Our starting design was a 63-residue minibinder that laid two helices against a DUF2695 domain-containing protein from Campylobacter.

Here is the target: MNAKSMEKSKRKEVLKAIKEKELAEFRQNLPMSEDKFIQLFEILDAQLHAHGCDHSLKLTEQILSNLDVKDVLSVLAWLEEQGGYCDCEVMANVEQKFEYLDEKLI

And here is the starting binder: NPKKKLSLKSLRKIKYKLAYSIVKILRKIRKKLMKKVKNEKTKKIIREIHKIIVRIVIKIILQ

Here is the predicted structure of the unmutated complex.
């Protein structure tokens, strides 16, 4: 073992810690619980299958209103910040940010 | 043809459903590609290209 090998190992550990902190910050700043996001994506997929996407957040807003979300407008604004400007984009762009839930990470 | 009974609402609904069907295909392609790619910079590029393609597809279909 040389000093260069130890330095590479320390660099990998720092990068892992940075990624873990970024995920923790994302989870901490969610505008509603992870369980409500899971329900949103499941219901929205079914609603988009049945009705399609009219290039608005119409279905998303209806679903959020039925999920007993305290501040629907705050969630909609957050979705737009993540790239979800319409119902299709919520499924295409925002849902992927929750793929950590599909993995067995802590 | 005097018997074109397909309403504009029905045609719009077909377009709306087609848009989401294509988005689901694009999502599947992205997920498969992400499993093959190891480089984190390349993964970020794929995510950005995916966002652009989804936006263009939606605009084309729903114009």
């Amino acid at each position: 073992m040389n000093a260069k090998s130890m330095e590479k190992s320390k660099r990998k550990e720092v990068l892992k810690a940075i990624k873990e902190k970024e995920l923790a910050e994302f989870r901490q700043n969610l505008p509603m619980s992870e369980d409500k996001f899971i329900q949103l994506f499941e219901i929205l997929d079914a609603q988009l299958h049945a009705h399609g996407c009219d290039h608005s957040l119409k279905l998303t807003e209806q679903i959020l209103s039925n999920l007993d979300v305290k501040d629907v407008l705050s969630v909609l604004a957050w979705l737009e910040e993540q790239g979800g400007y319409c119902d299709c984009e919520v499924m295409a762009n925002v849902e992927q940010k929750f793929e950590y839930l599909d993995e067995k990470l802590i | 043809n005097p018997k074109k009974k397909l309403s504009l609402k029905s045609l719009r609904k077909i377009k709306y459903k087609l848009a989401y069907s294509i988005v689901k295909i694009l999502r599947k392609i992205r997920k498969k590609l992400m499993k093959k790619v190891k480089n984190e910079k390349t993964k970020k590029i794929i995510r950005e290209i995916h966002k652009i393609i989804v936006r263009i597809v939606i605009k084309i279909i729903l114009q």

Along the binder's first helix, Tyr16 and Lys17 met the target around Ala50 to Asp54, while Tyr20 reached a hydrophobic patch formed by target Leu48, Cys88 and Met91. Farther along, binder Arg27 and Arg30 made salt bridges with target Glu95 and Glu99. From the second helix, His50 and Val54 met target Ala92, and Ile58 and Leu62 rested against target His55.

Keep in mind that all the structures and binding effects here are computed estimates, still to be confirmed by experiment. We will compare each variant with the baseline, meaning the best design up to that point.

## V54F

V54F, in the second helix, seemed to diminish predicted affinity sharply. The binder's valine had rested against target Ala92, and with phenylalanine no reliable bound arrangement emerged. Contact with an alanine brings a helix close to its partner, so there was probably too little room for an aromatic ring.

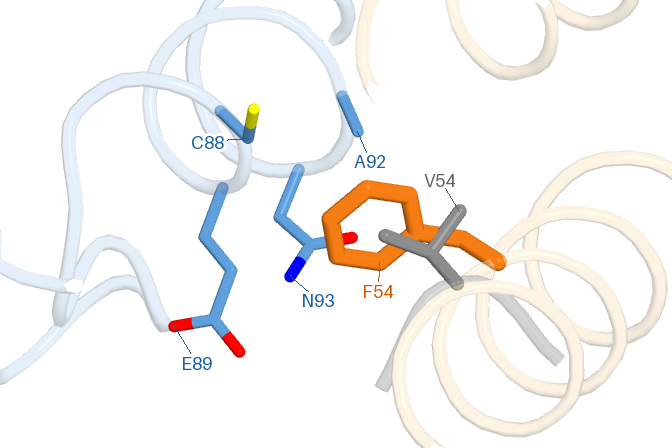
V54F is shown near target Cys88, Glu89, Ala92 and Asn93, with the old side chain gray, the new one orange and target residues blue. The close-ups each come from a single predicted structure, whose polar contacts are dashed; the text goes by what most predictions agree on, which may be fewer bonds.

## Y20K

Next came Y20K, in the first helix, and relative to the baseline, modelled binding deteriorated greatly. The tyrosine had done two jobs, hydrogen bonding to target Asp45 and covering Leu48, Cys88 and Met91. The lysine variant could not be placed with confidence. Lysine might in principle pair with an aspartate, but it was presumably a poor replacement for the ring on that hydrophobic patch.

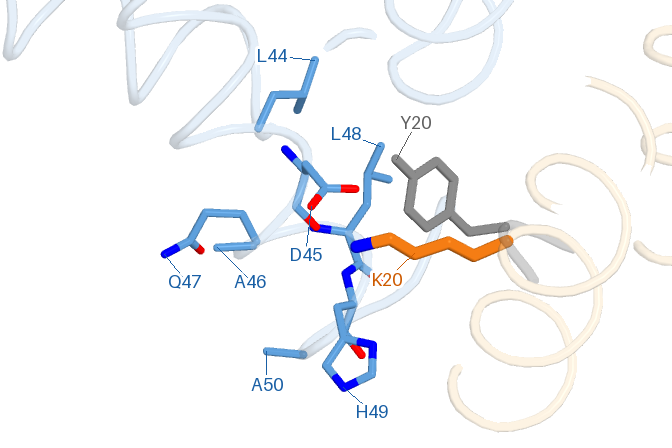
Y20K is overlaid on the earlier design's pose, near target Asp45, Leu48 and His49.

## K32I

With K32I, the computed association seemed to deteriorate. Neither lysine nor isoleucine at this first-helix position touched the target consistently, yet the binder sat differently. Direct contacts did not explain the loss.

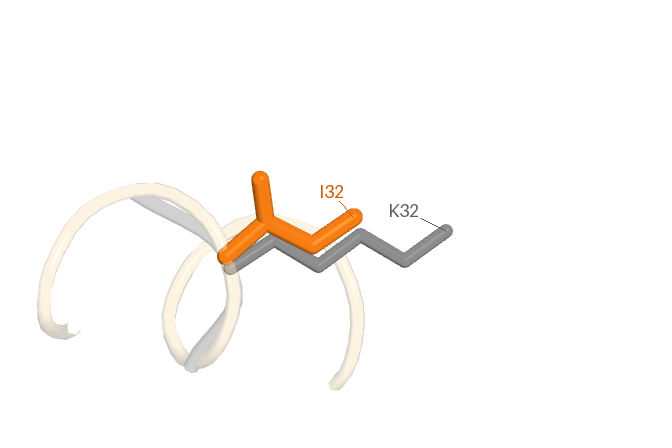
K32I is shown with the old binder laid onto the variant's pose and no target residue near enough to draw.

## K17N

The sequence containing K17N was predicted to bind far more loosely. From the first helix, the lysine had lain against target Ala50 and hydrogen bonded to its backbone. With asparagine, the binder had no dependable placement. Asparagine can donate hydrogen bonds too, but it is shorter and uncharged, and may have been unable to reach that backbone.

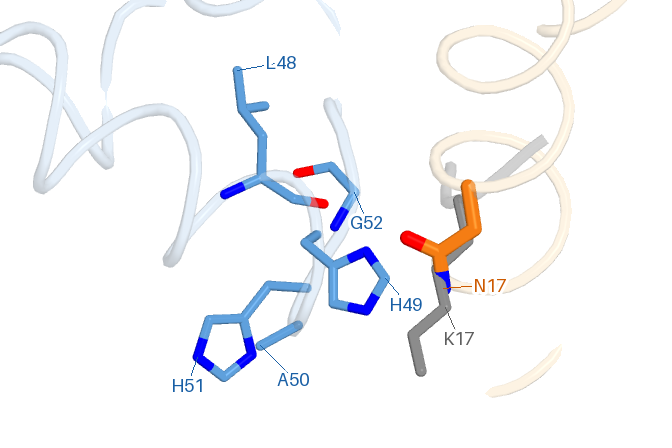
K17N is overlaid on the earlier design's pose, beside target His49, Ala50 and His51.

## I58K

I58K greatly destabilized the modelled complex. This second-helix isoleucine had nestled against target His55 and Glu89, and the lysine variant found no convincing fit. You might expect a positive charge to suit the nearby glutamate, but the site apparently depended more on compact hydrophobic bulk.

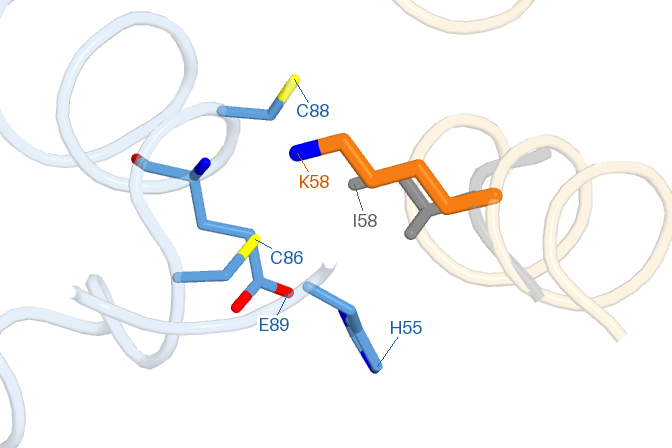
I58K is overlaid on the earlier design's pose, among target His55, Cys86, Cys88 and Glu89.

## I58T

I58T seemed to diminish predicted affinity severely. Where isoleucine had met target His55 and Glu89, threonine left the whole bound arrangement uncertain. It keeps isoleucine's branching but is smaller and more polar, which suggests that branching alone was not enough.

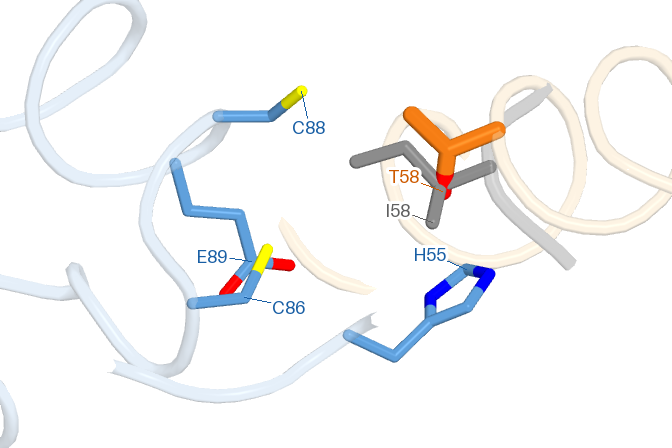
I58T is shown with target His55, Cys86, Cys88 and Glu89.

## Y16G

For Y16G, in the first helix, computed binding improved greatly over the baseline. The tyrosine had lain along the target loop of Gly52, Cys53 and Asp54. Glycine gave up that packing but kept the backbone-to-backbone hydrogen bond with Cys53. Meanwhile, binder Tyr20 gained packing against target Asp45, and binder Ile58 reached target Cys86 and Cys88.

Why would removing a side chain help? A plausible reading is that the ring had propped the partners apart, and that without it the other residues could settle in. Y16G was carried forward as the new baseline.

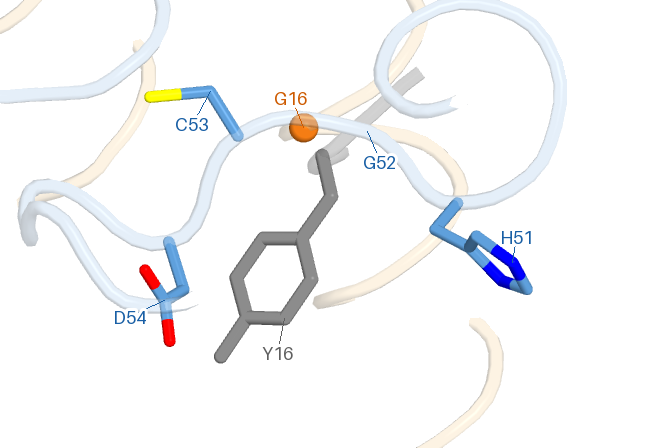
Y16G is shown beside target His51, Gly52, Cys53 and Asp54.

## R47P

With R47P, the predicted association seemed to hold. In the baseline, this second-helix arginine leaned against target Gln96, which proline only grazed. Binder Lys31 gained a salt bridge with target Glu99 and binder Arg55 met target Tyr85, while binder Glu40 lost its packing against target Lys19. These shifts, along with proline's tendency to strain helices, may have cancelled out. The substitution was not kept.

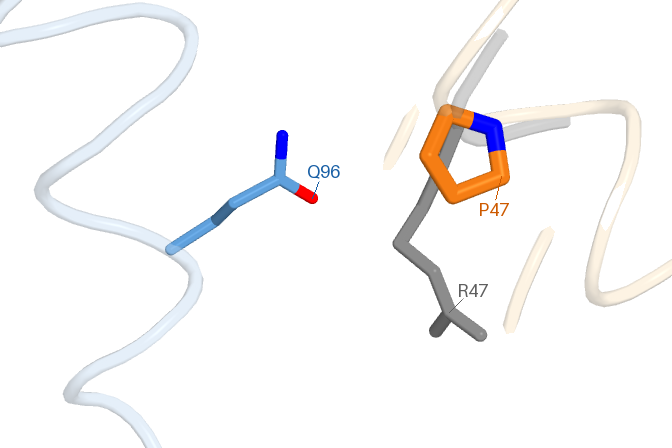
R47P is shown with target Gln96.

## R55E

The sequence containing R55E was modelled as binding about as tightly as the baseline. The second-helix arginine had formed a salt bridge with target Glu89, whereas glutamate hardly reached that residue. Since even reversing the charge was tolerated, the bridge probably contributed little, as is common for ion pairs exposed to water.

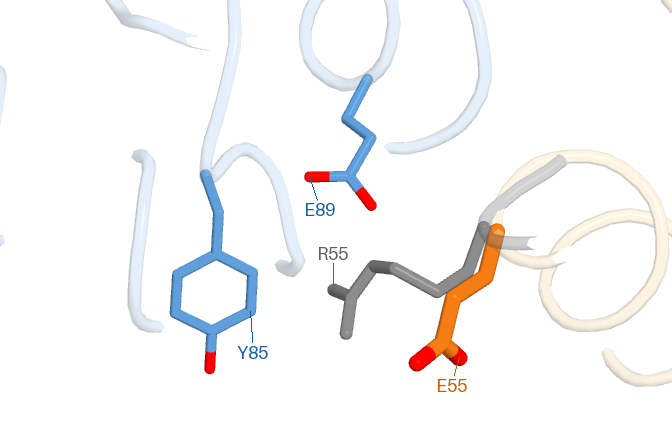
R55E is shown near target Tyr85 and Glu89.

## R55M

R55M left the computed stability of the complex essentially unchanged. Methionine traded the salt bridge with target Glu89 for a glancing contact. Positive, negative and neutral side chains had now fared alike here, and the baseline kept its arginine.

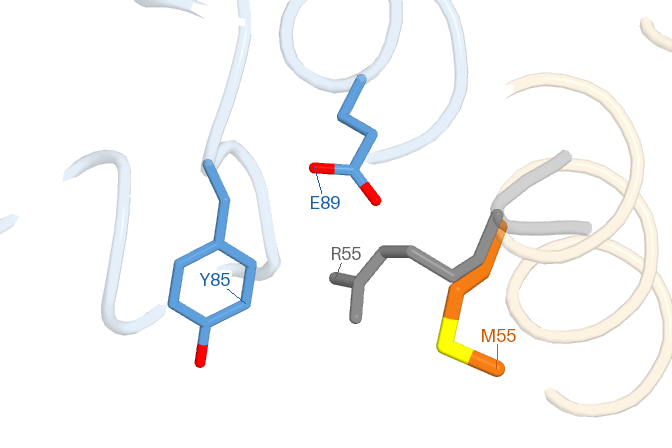
R55M is shown near target Tyr85 and Glu89.

## K51S

K51S seemed to leave predicted affinity intact. The lysine, on the second helix, had rested against target Asn93, and serine made hydrogen bonds to both Asn93 and Gln96. Those bonds brought no clear advantage, perhaps because polar groups must give up bonds to water in order to form them.

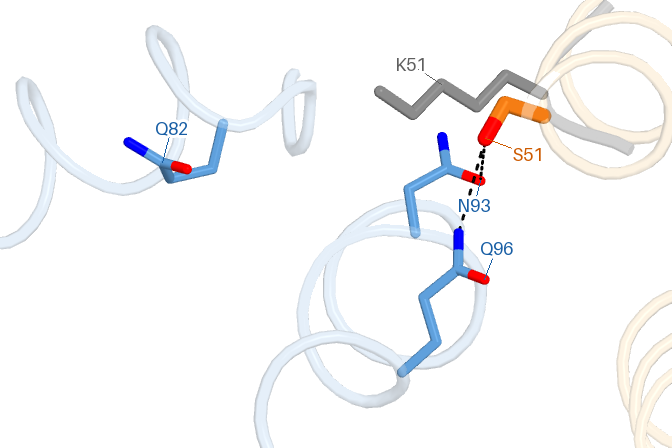
K51S is shown with target Gln82, Asn93 and Gln96.

## K51A

Then came K51A, and modelled binding stayed about level with the baseline. Alanine scarcely met target Asn93, and its side chain cannot hydrogen bond, so the lysine's contact was apparently dispensable. Neither substitution at this position was carried forward.

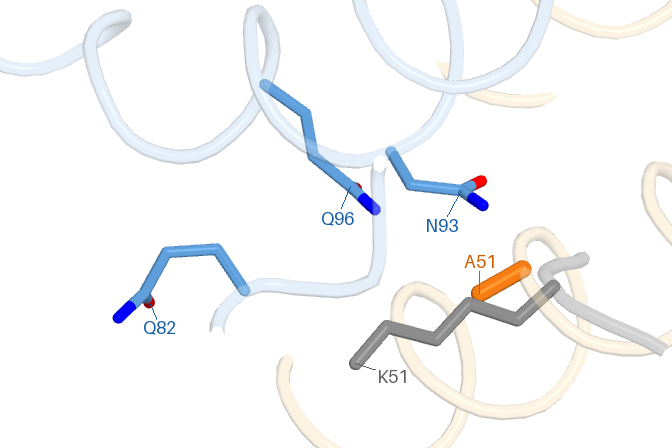
K51A is shown with target Gln82, Asn93 and Gln96.

## V54M

With V54M, the computed association appeared to weaken. Methionine still touched target Ala92, as valine had, but packing was lost along the second helix: binder Glu40, Arg47 and Ile58 no longer rested against target Lys19, Gln96 and His55, respectively. The longer side chain may have nudged the helix out of place. Together with the phenylalanine result, this pointed to a tight space.

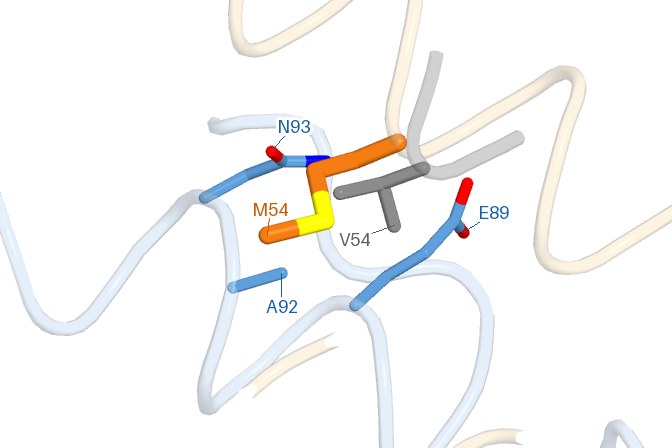
V54M is shown near target Glu89, Ala92 and Asn93.

## I58P

The variant carrying I58P was predicted to bind more loosely. In this baseline, isoleucine fitted among target His55, Cys86, Cys88 and Glu89, while proline merely brushed His55. Binder Val23, Glu40 and Arg47 also lost packing. There were gains, including a hydrogen bond from binder Arg30 to target Gln96 and a salt bridge from binder Lys31 to target Glu99, but they evidently did not compensate. As with lysine and threonine, the likely problem was lost hydrophobic fit, and proline may also have distorted the helix.

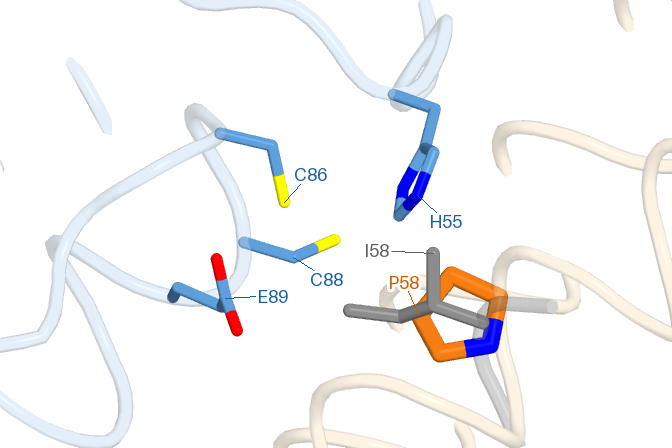
I58P is shown among target His55, Cys86, Cys88 and Glu89.

## G16W

G16W strongly destabilized the modelled complex. Tryptophan kept the backbone hydrogen bond to target Cys53 and covered Gly52, Cys53 and Asp54, much as tyrosine once had. Although binder Lys31 gained a salt bridge with target Glu99, binder Lys17 and Tyr20 lost their packing against target Ala50 and Asp45, respectively. Once again, a large ring here seemed to make its own contacts at its neighbours' expense.

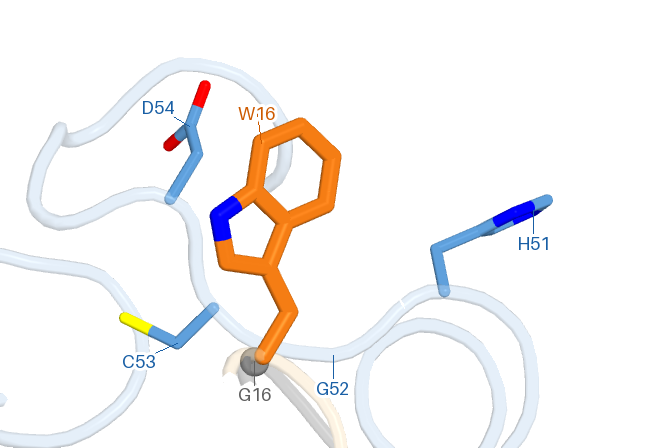
G16W is shown beside target His51, Gly52, Cys53 and Asp54.

## H50N

H50N appeared to reduce predicted affinity drastically. The second-helix histidine had hydrogen bonded to the backbone of target Ala92, and with asparagine no trustworthy complex emerged. A helical backbone has little freedom to move toward a partner, so the shorter side chain may have lacked the necessary reach or angle.

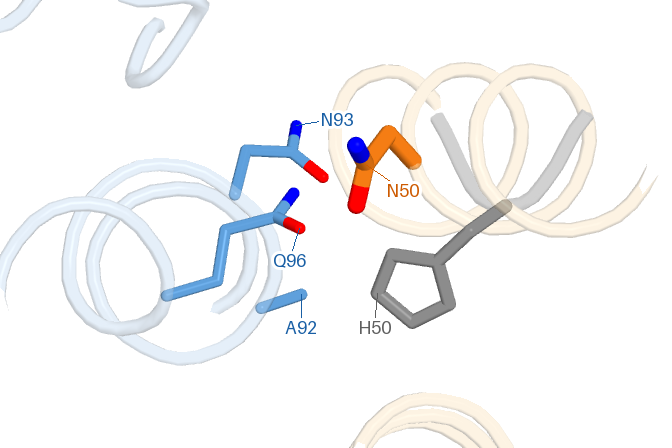
H50N is overlaid on the earlier design's pose, near target Ala92, Asn93 and Gln96.

## Y20M

For Y20M, computed binding fell far below the baseline. Tyrosine had hydrogen bonded to target Asp45 while lying against it and Leu48, Cys88 and Met91. With methionine, the binder's position was unresolved. Neither a charged chain nor a hydrophobic one had replaced tyrosine, suggesting a need for its ring, its hydroxyl or both.

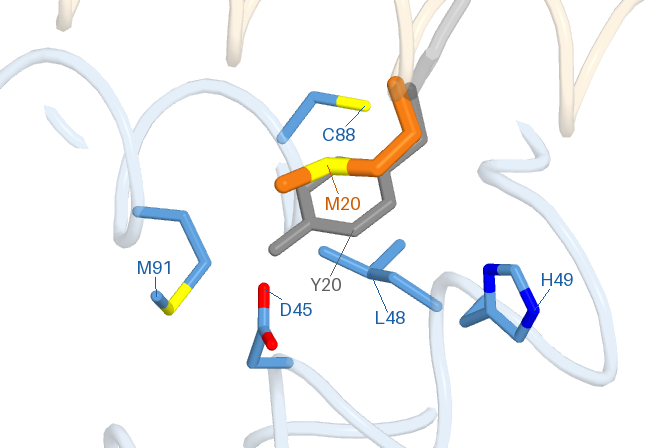
Y20M is shown with target Asp45, Leu48, His49, Cys88 and Met91.

## R47N

With R47N, the predicted association seemed to improve. Asparagine made only faint contact with target Gln96, where arginine had rested, and binder Arg30 gained a hydrogen bond to that same glutamine. Perhaps the shorter side chain made room for Arg30. Shortening alone was not sufficient, though, since proline at position 47 had produced neither that bond nor an improvement. R47N was carried forward.

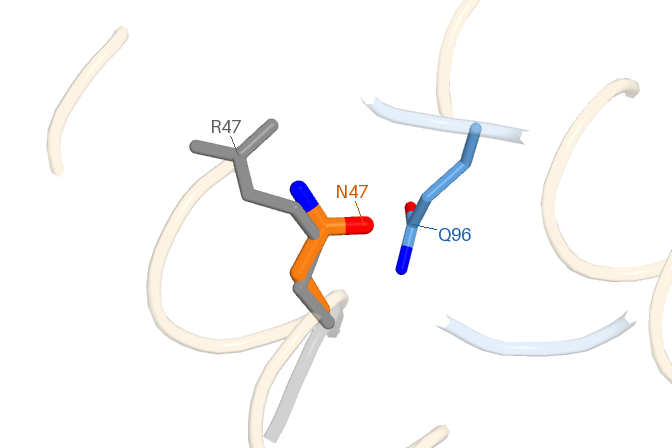
R47N is shown with target Gln96.

## What the predictions favor

The best design overall combined Y16G and R47N. It had a confidently modelled interface and was predicted to bind far better than the start.

Here is its sequence: NPKKKLSLKSLRKIKGKLAYSIVKILRKIRKKLMKKVKNEKTKKIINEIHKIIVRIVIKIILQ

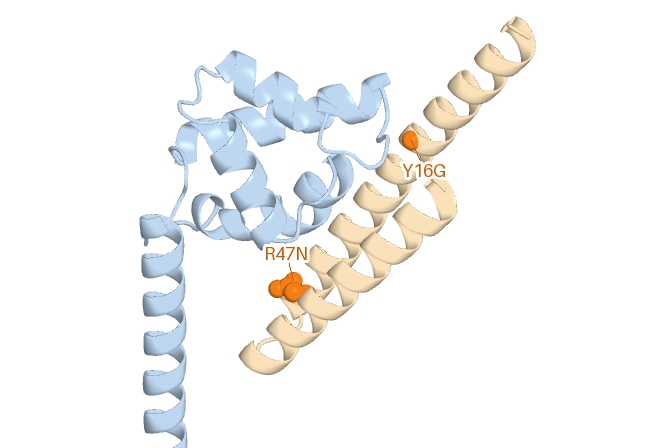
The whole final complex is shown with the target pale blue, the binder pale orange and the substitutions Y16G and R47N as orange spheres.

So what does this target want from a binder? On the first helix, the predictions favor glycine at position 16, where the backbone bonds to target Cys53, a long hydrogen bond donor like Lys17 for the backbone of target Ala50, and Tyr20 to span target Asp45 and the adjacent hydrophobic patch. On the second, they favor His50 for the backbone of target Ala92, compact Val54 against that same alanine, and hydrophobic Ile58 among target His55, Cys86, Cys88 and Glu89.

Around that core, they favor asparagine at binder position 47, with Arg30 engaging target Gln96. Binder Arg27 and Arg30 also complemented target Glu95 and Glu99, though neither arginine was varied. Binder positions 51 and 55 tolerated every substitution tried.

The changes to avoid in the binder, on these predictions, are large rings at 16, extra bulk at 54, polar residues or proline at 58, flexible chains in place of Tyr20, and shorter side chains at 17 and 50. This target seemed to reward a close fit of the core residues more than added contacts around them.